Interviewer: The target is the antitoxin component of a toxin-antitoxin system, an Xre family protein from Bacillota. Its sequence is: MQMVKPMRKFMGLTQSDMAKKLNISRQSYYLKENEKTPFTDKEKTVIKKTFNVAFPNATIDDIFFSTNVSKVEIY

The starting design is an 81-residue minibinder: SEYAESAEEIARDARLIFQFFTKTPRARRMLKAFAEAVRKAIAENGVPHHHLTDEEIDDLNISLFLLEAEPLLQRWEAAQQ

Predicted complex (target, then binder):
Amino acid sequence: MQMVKPMRKFMGLTQSDMAKKLNISRQSYYLKENEKTPFTDKEKTVIKKTFNVAFPNATIDDIFFSTNVSKVEIY
Amino acid sequence: SEYAESAEEIARDARLIFQFFTKTPRARRMLKAFAEAVRKAIAENGVPHHHLTDEEIDDLNISLFLLEAEPLLQRWEAAQQ
């Protein structure tokens, strides 16, 4: 979940926008984005699809399990 | 509000997203356009700074992030010349 918040903000998407895409409440999305509760596998898939618009080569690992990866490229 | 991001969080997120930027002209144009829109809105309407709704806080967090990220891009571009 390291990159979810910065990638969302780069795309100009609010937490409410994301919550609607996932069919959850904004508060639930806030807790997930801040690593208090986990995203489900289905939710991760929707987020990846959403983010691939701006980050076409970002993988699930790039978005949700990034540990100082400086070499992930945006094409 | 619990949704408000600290200056430290915003700066960290701006540095993290910069690691995803490559030299693509599209990503650079998007960031510059978004940051310019934010500066224009501030010039026209001022900076909101008391009793914001949760939605307004979310928009503010995004705006502050974009304003923080653009100088990093400009600095990187200058270093490539």

Where do they meet?

Designer: Binder helices 1, 2 and 3 gather around a nonpolar patch formed by target Met3, Pro6, Met7, Phe10 and Phe55. Nearby, acidic binder residues meet target Lys5, Arg8, Lys9 and Arg26. All structures and binding changes here are computed, not measured.

Interviewer: Binder Asp58, in helix 3, forms salt bridges with target Arg8 and Arg26, rests against Thr14 and Gln15, and hydrogen-bonds to the Gln15 backbone. How would you describe the impact of D58L on binding?

Designer: Strongly negative, the model predicts, and the variant has no reliable placement on the target. Leucine is similar in size, but its side chain offers neither charge nor hydrogen bonding, which probably leaves those arginines without a partner.

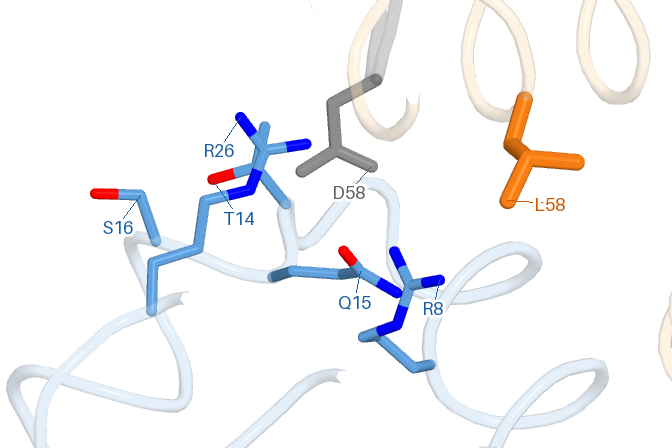
D58L is overlaid on the parent's pose near target Arg8, Gln15 and Arg26, with the old side chain gray, the new one orange and target residues blue. In every panel, a dashed line is a polar contact in that particular model; the description keeps to bonds found in a majority of the models.

Interviewer: Binder Thr22, in helix 1, has no consistent contact with the target. Briefly, how does T22F change binding?

Designer: It sharply erodes predicted binding, and no dependable pose emerges. The contacts don't explain this, though a bulky ring might crowd its surroundings.

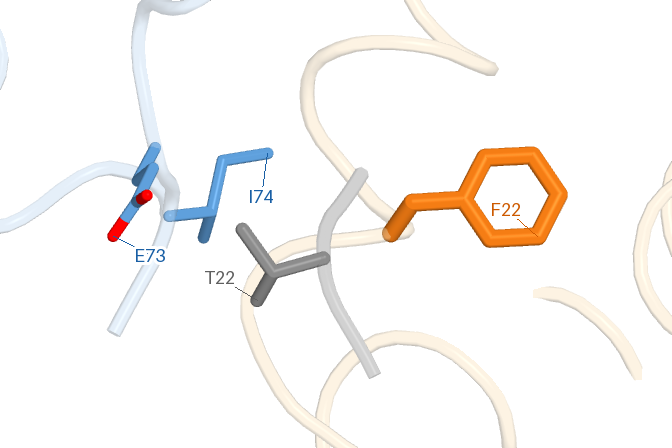
T22F is overlaid on the parent's pose beside target Glu73 and Ile74.

Interviewer: Binder Met30, in helix 2, lies against target Phe10, while Ile62, in helix 3, covers target Lys9, Gly12 and Thr14. Is the variant with M30E and I62T a poorer binder than the parent sequence?

Designer: Yes, far poorer in the prediction, with its position uncertain. One mutation puts a charge beside an aromatic ring, and the other shrinks a nonpolar surface. Either could be responsible.

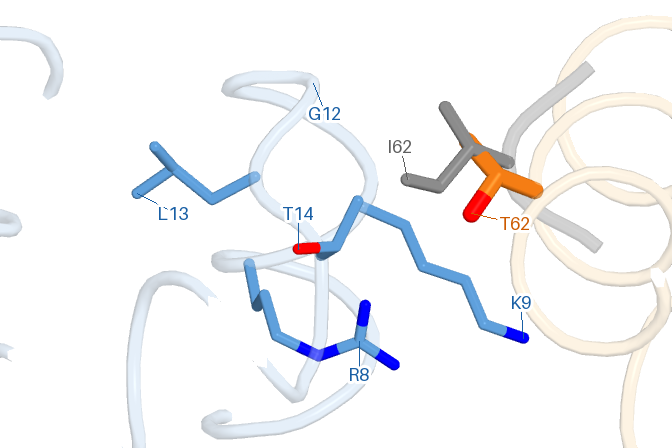
I62T is shown with target Arg8, Lys9, Gly12, Leu13 and Thr14.

Interviewer: Binder Ala27, in helix 2, only grazes target Phe10. Would A27V be preferred over the parent sequence?

Designer: No, the parent is expected to bind much better. The model cannot place this variant with confidence. Perhaps a branched side chain lacks room here, or valine's lower helix propensity unsettles the fold.

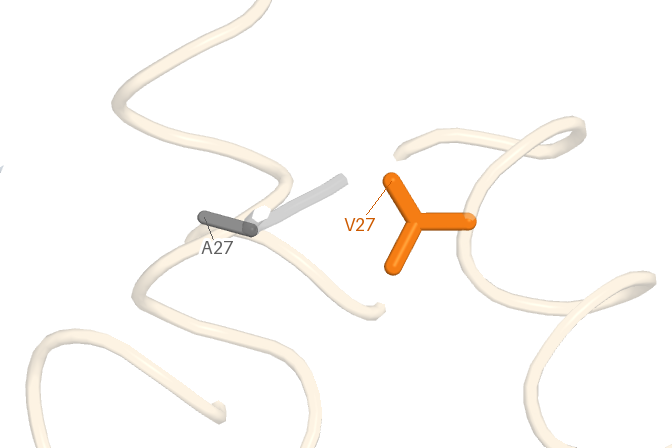
A27V is overlaid on the parent's pose, with no target residue near enough to draw.

Interviewer: Binder Ile17, in helix 1, nestles among target Pro6, Met7, Phe10 and Phe55. Is binding enhanced by I17L?

Designer: No, predicted binding is diminished, and the pose becomes uncertain. Leucine has the same volume but branches differently, so this spot probably selects for shape as well as hydrophobicity.

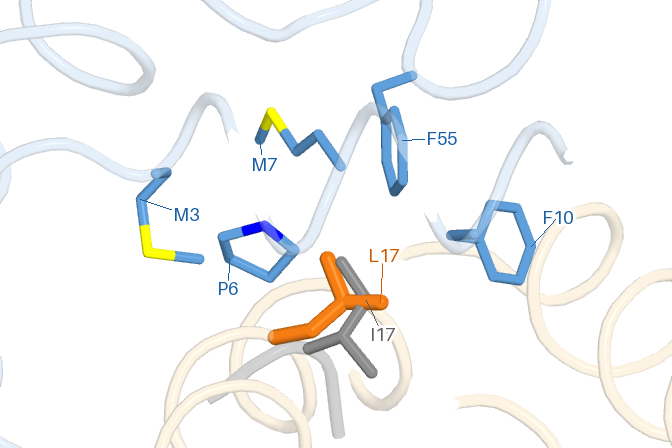
I17L is shown among target Met3, Pro6, Met7, Phe10 and Phe55.

Interviewer: Binder Phe18, in helix 1, makes no lasting target contact, and Asp59, in helix 3, just brushes target Thr14. Is F18M with D59R worth pursuing?

Designer: Yes, it is predicted to bind far better, and it replaces the starting design as the parent sequence. Arg59 settles against target Thr14, while Met18 still lacks a regular contact. Arginine's longer reach may help, but Met18 could act through the binder's own packing, so the credit stays with the pair.

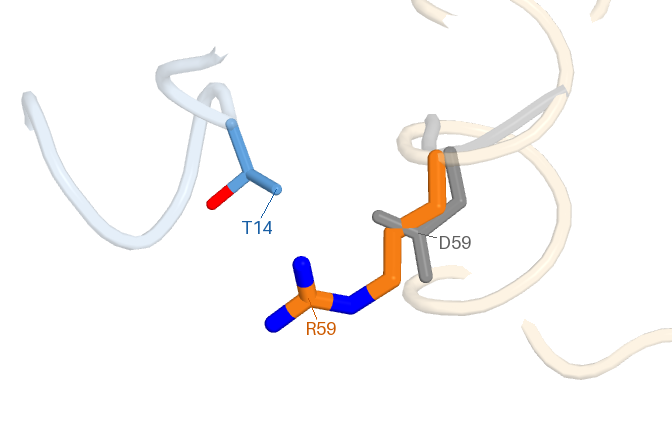
D59R is shown beside target Thr14.

Interviewer: Binder Tyr3, in the N-terminal loop, leans on target Arg26 and Tyr30 and hydrogen-bonds to Gln27. What is the impact of Y3T?

Designer: Very negative, according to the model. Thr3 keeps no steady hold, and the pose shifts. Binder Glu2 loses its backbone hydrogen bond to target Tyr30, and binder Glu9 and Asp58 lose their salt bridges to target Lys5 and Arg26, respectively. The ring may help position the whole binder.

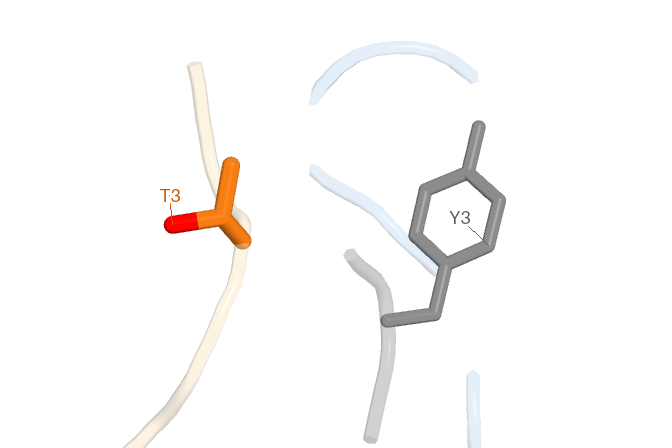
Y3T is shown with the parent overlaid on the new pose and no target residue within drawing range.

Interviewer: Binder Leu31, in helix 2, touches target Phe10. What does L31K do?

Designer: It greatly weakens computed binding. Lys31 finds no stable target contact, and binder Met30 parts from target Ala54. A charged side chain probably suits this nonpolar patch poorly.

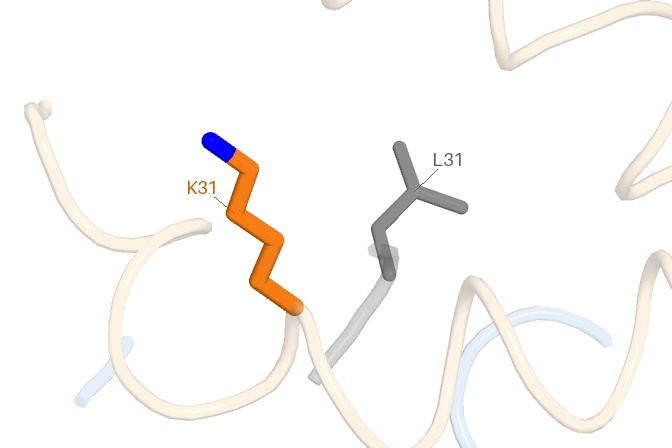
L31K is shown with the parent overlaid on the new pose and no target residue close enough to include.

Interviewer: Back to binder Asp58, which pairs with target Arg8 and Arg26 and contacts Thr14 and Gln15. Is the D58Y variant a poorer binder than the parent sequence?

Designer: Yes, it is predicted to be much poorer, and it has no trustworthy pose. Tyrosine can hydrogen-bond, but it is bulky and neutral. Together with the leucine result, that suggests this site needs a compact, negatively charged group.

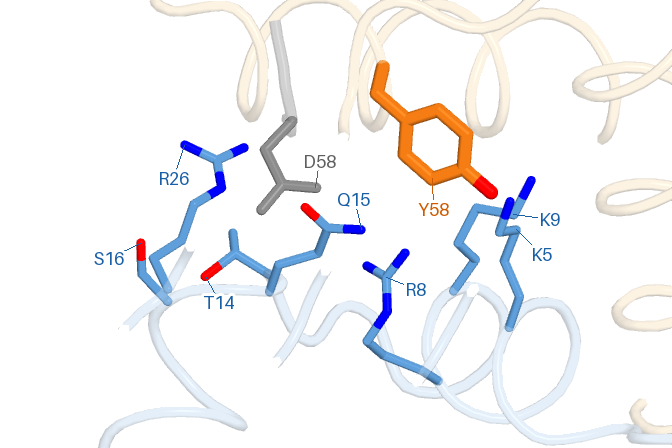
D58Y is overlaid on the parent's pose near target Arg8, Thr14, Gln15 and Arg26.

Interviewer: Binder Phe21, in helix 1, currently sits against target Phe55. Would F21M be preferred for engaging the target?

Designer: Yes, its modelled binding is better, so the mutation is carried forward. Met21 reaches both Phe10 and Phe55 on the target, and binder Leu16 picks up target Val72. A slimmer nonpolar side chain may fit beside those rings more easily.

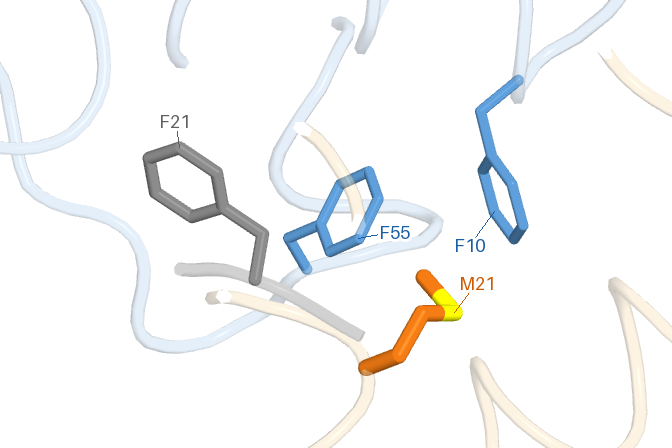
F21M is shown with target Phe10 and Phe55, the parent overlaid on the new pose.

Interviewer: Binder Glu5, in the N-terminal loop, lies along target Lys9 and forms a salt bridge with it. Binder Phe65, in helix 3, contacts target Pro6, Lys9 and Phe10. Do E5D and F65Y together enhance binding?

Designer: No, it is greatly diminished in the prediction. Asp5 pairs with target Lys5 and Lys9, and Tyr65 keeps the ring's contacts while hydrogen-bonding to the target Pro6 backbone. However, binder Tyr3 loses its bond to target Gln27, and binder Leu16 leaves target Val72. Burying a hydroxyl or shortening the acid may cost more than the new bonds return.

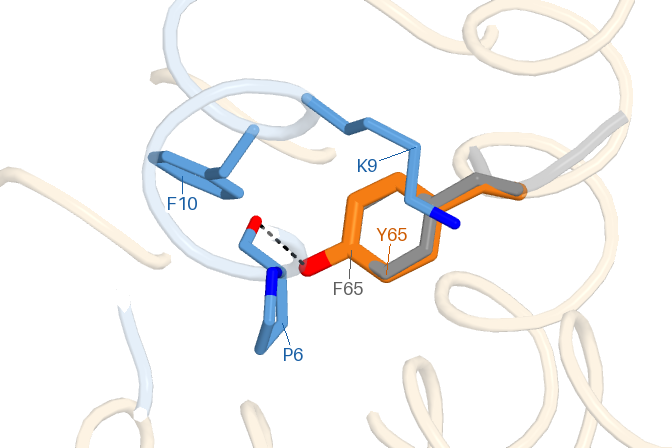
F65Y is shown with target Pro6, Lys9 and Phe10.

Interviewer: In the parent sequence, Glu5 pairs with target Lys9, and Glu55, in helix 3, rests on target Thr14. Is E5P with E55A worth pursuing?

Designer: No, it is expected to bind far worse. Neither new residue holds on to the target. Binder Asn61 gains a hydrogen bond to target Lys9, but binder Asp13 stops packing against that lysine, and binder Glu2 and Tyr3 lose hydrogen bonds to target Tyr30 and Gln27. Removing acids near a basic surface could hurt, as could stiffening the loop with proline.

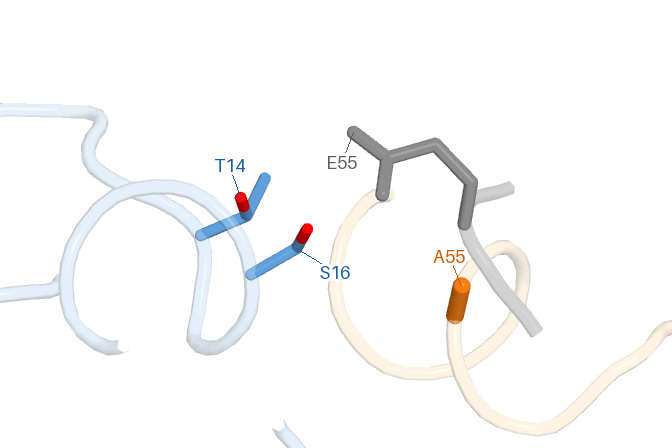
E55A is shown with target Thr14 and Ser16.

Interviewer: Binder Ile10, in helix 1, skims target Lys9, and binder Glu55 again starts against target Thr14. How would you describe the impact of I10V with E55S?

Designer: Heavily negative, by the model's estimate. Neither replacement makes a persistent contact, and binder Leu16, Ala27 and Arg59 lose their packing against target Val72, Phe55 and Thr14, respectively. Both variants that shorten Glu55 fare badly, hinting that it matters, but neither changes it alone.

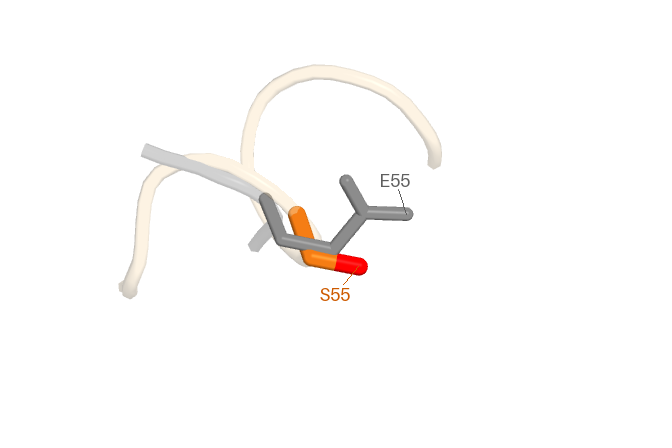
E55S is shown with the parent overlaid on the new pose and no target residue near enough to appear.

Interviewer: In helix 1, binder Asp13 touches target Pro6 and forms a salt bridge with Lys9, while binder Phe20 meets target Met3, Met7, Phe55 and Asp62. How do D13W and F20L together change binding?

Designer: They severely erode predicted binding, leaving no convincing pose. Tryptophan replaces a charge with bulk, and leucine offers less surface than phenylalanine. This variant cannot separate those effects.

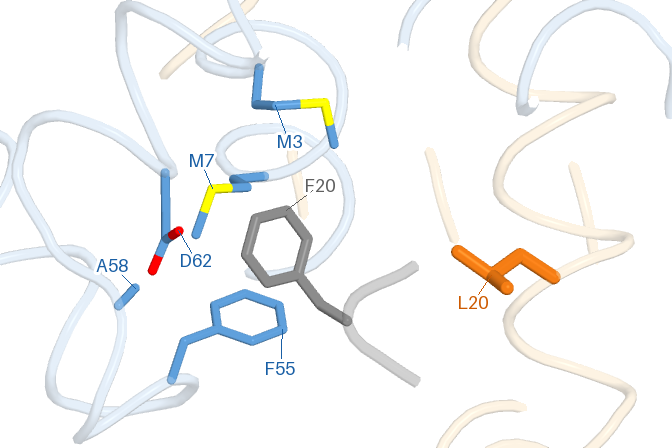
F20L is overlaid on the parent's pose among target Met3, Met7, Phe55 and Asp62.

Interviewer: Now F20L, at that same patch, comes with R59Q, where the binder's arginine lies against target Thr14. Is this a poorer binder than the parent sequence?

Designer: No, it is predicted to be about equivalent, and the parent stays. Leu20 keeps target Met3, Met7 and Phe55 but not Asp62, and Gln59 keeps target Thr14. Binder Asp13 gains target Lys5, binder Leu16 loses target Val72, and binder Ile17 and Ala27 lose target Phe55. Leucine seems tolerable here, which casts suspicion on D13W in the previous variant, although F20L and R59Q could be offsetting each other.

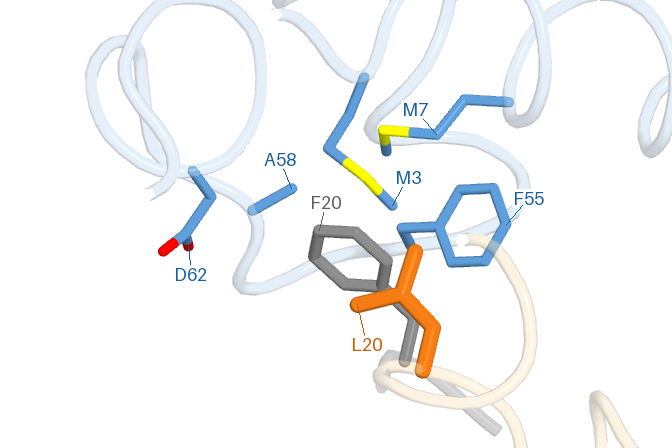
F20L is shown with target Met3, Met7, Phe55, Ala58 and Asp62.

Interviewer: Binder Met21 contacts target Phe10 and Phe55. Would M21V be preferred over the parent sequence?

Designer: Yes, it is predicted to bind better, and it is kept. Val21 touches both rings, though binder Tyr3 loses its hydrogen bond to target Gln27, so contacts alone don't explain the gain. The progression from phenylalanine through methionine to valine suggests that a compact nonpolar side chain fits best.

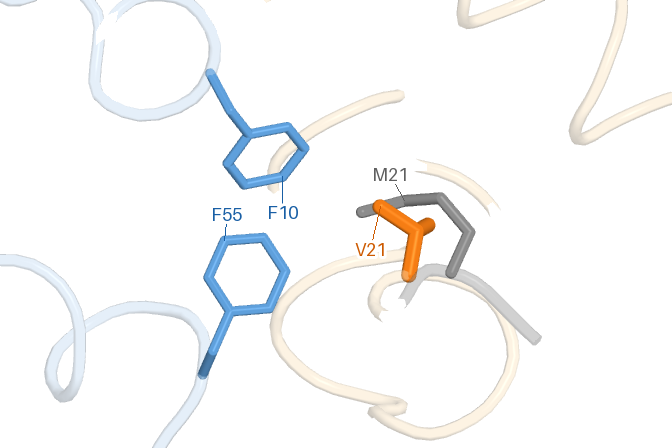
M21V is shown beside target Phe10 and Phe55.

Interviewer: Which design comes out best overall?

Designer: That last variant, with predicted binding far better than the starting design's. It carries F18M, F21V and D59R: SEYAESAEEIARDARLIMQFVTKTPRARRMLKAFAEAVRKAIAENGVPHHHLTDEEIDRLNISLFLLEAEPLLQRWEAAQQ

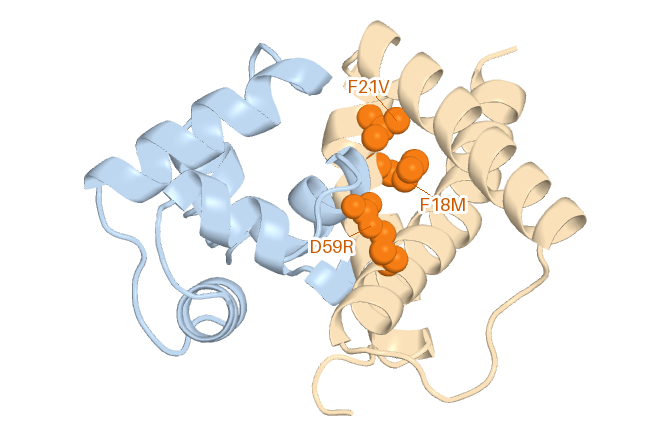
The final complex is shown with the target pale blue, the binder pale orange and the side chains that differ from the start as orange spheres.

Interviewer: So what does this target want from a binder?

Designer: The predictions favor closely fitted nonpolar side chains around target Phe10 and Phe55: isoleucine at binder position 17, valine at 21, alanine at 27 and leucine at 31. Binder Phe20, Met30, Ile62 and Phe65 extend that surface, and leucine may also serve at 20.

Around it, they favor binder Asp58 against target Arg8 and Arg26, and binder Tyr3 against target Arg26 and Tyr30. With less certainty, they support acids at binder positions 5, 9 and 13 facing target Lys5 and Lys9, and long polar side chains at 55 and 59. In the final model, binder Glu55 hydrogen-bonds to target Ser16, while binder Arg59 rests on target Thr14, bonds to the Gly12 backbone and pairs with Asp17.

They argue against neutral replacements for Asp58, a small residue at 3, charge beside target Phe10, and added bulk at 22 or 27. Even a conservative swap or an extra hydrogen bond can come with weaker predicted binding, so each mutation needs judging across the whole interface.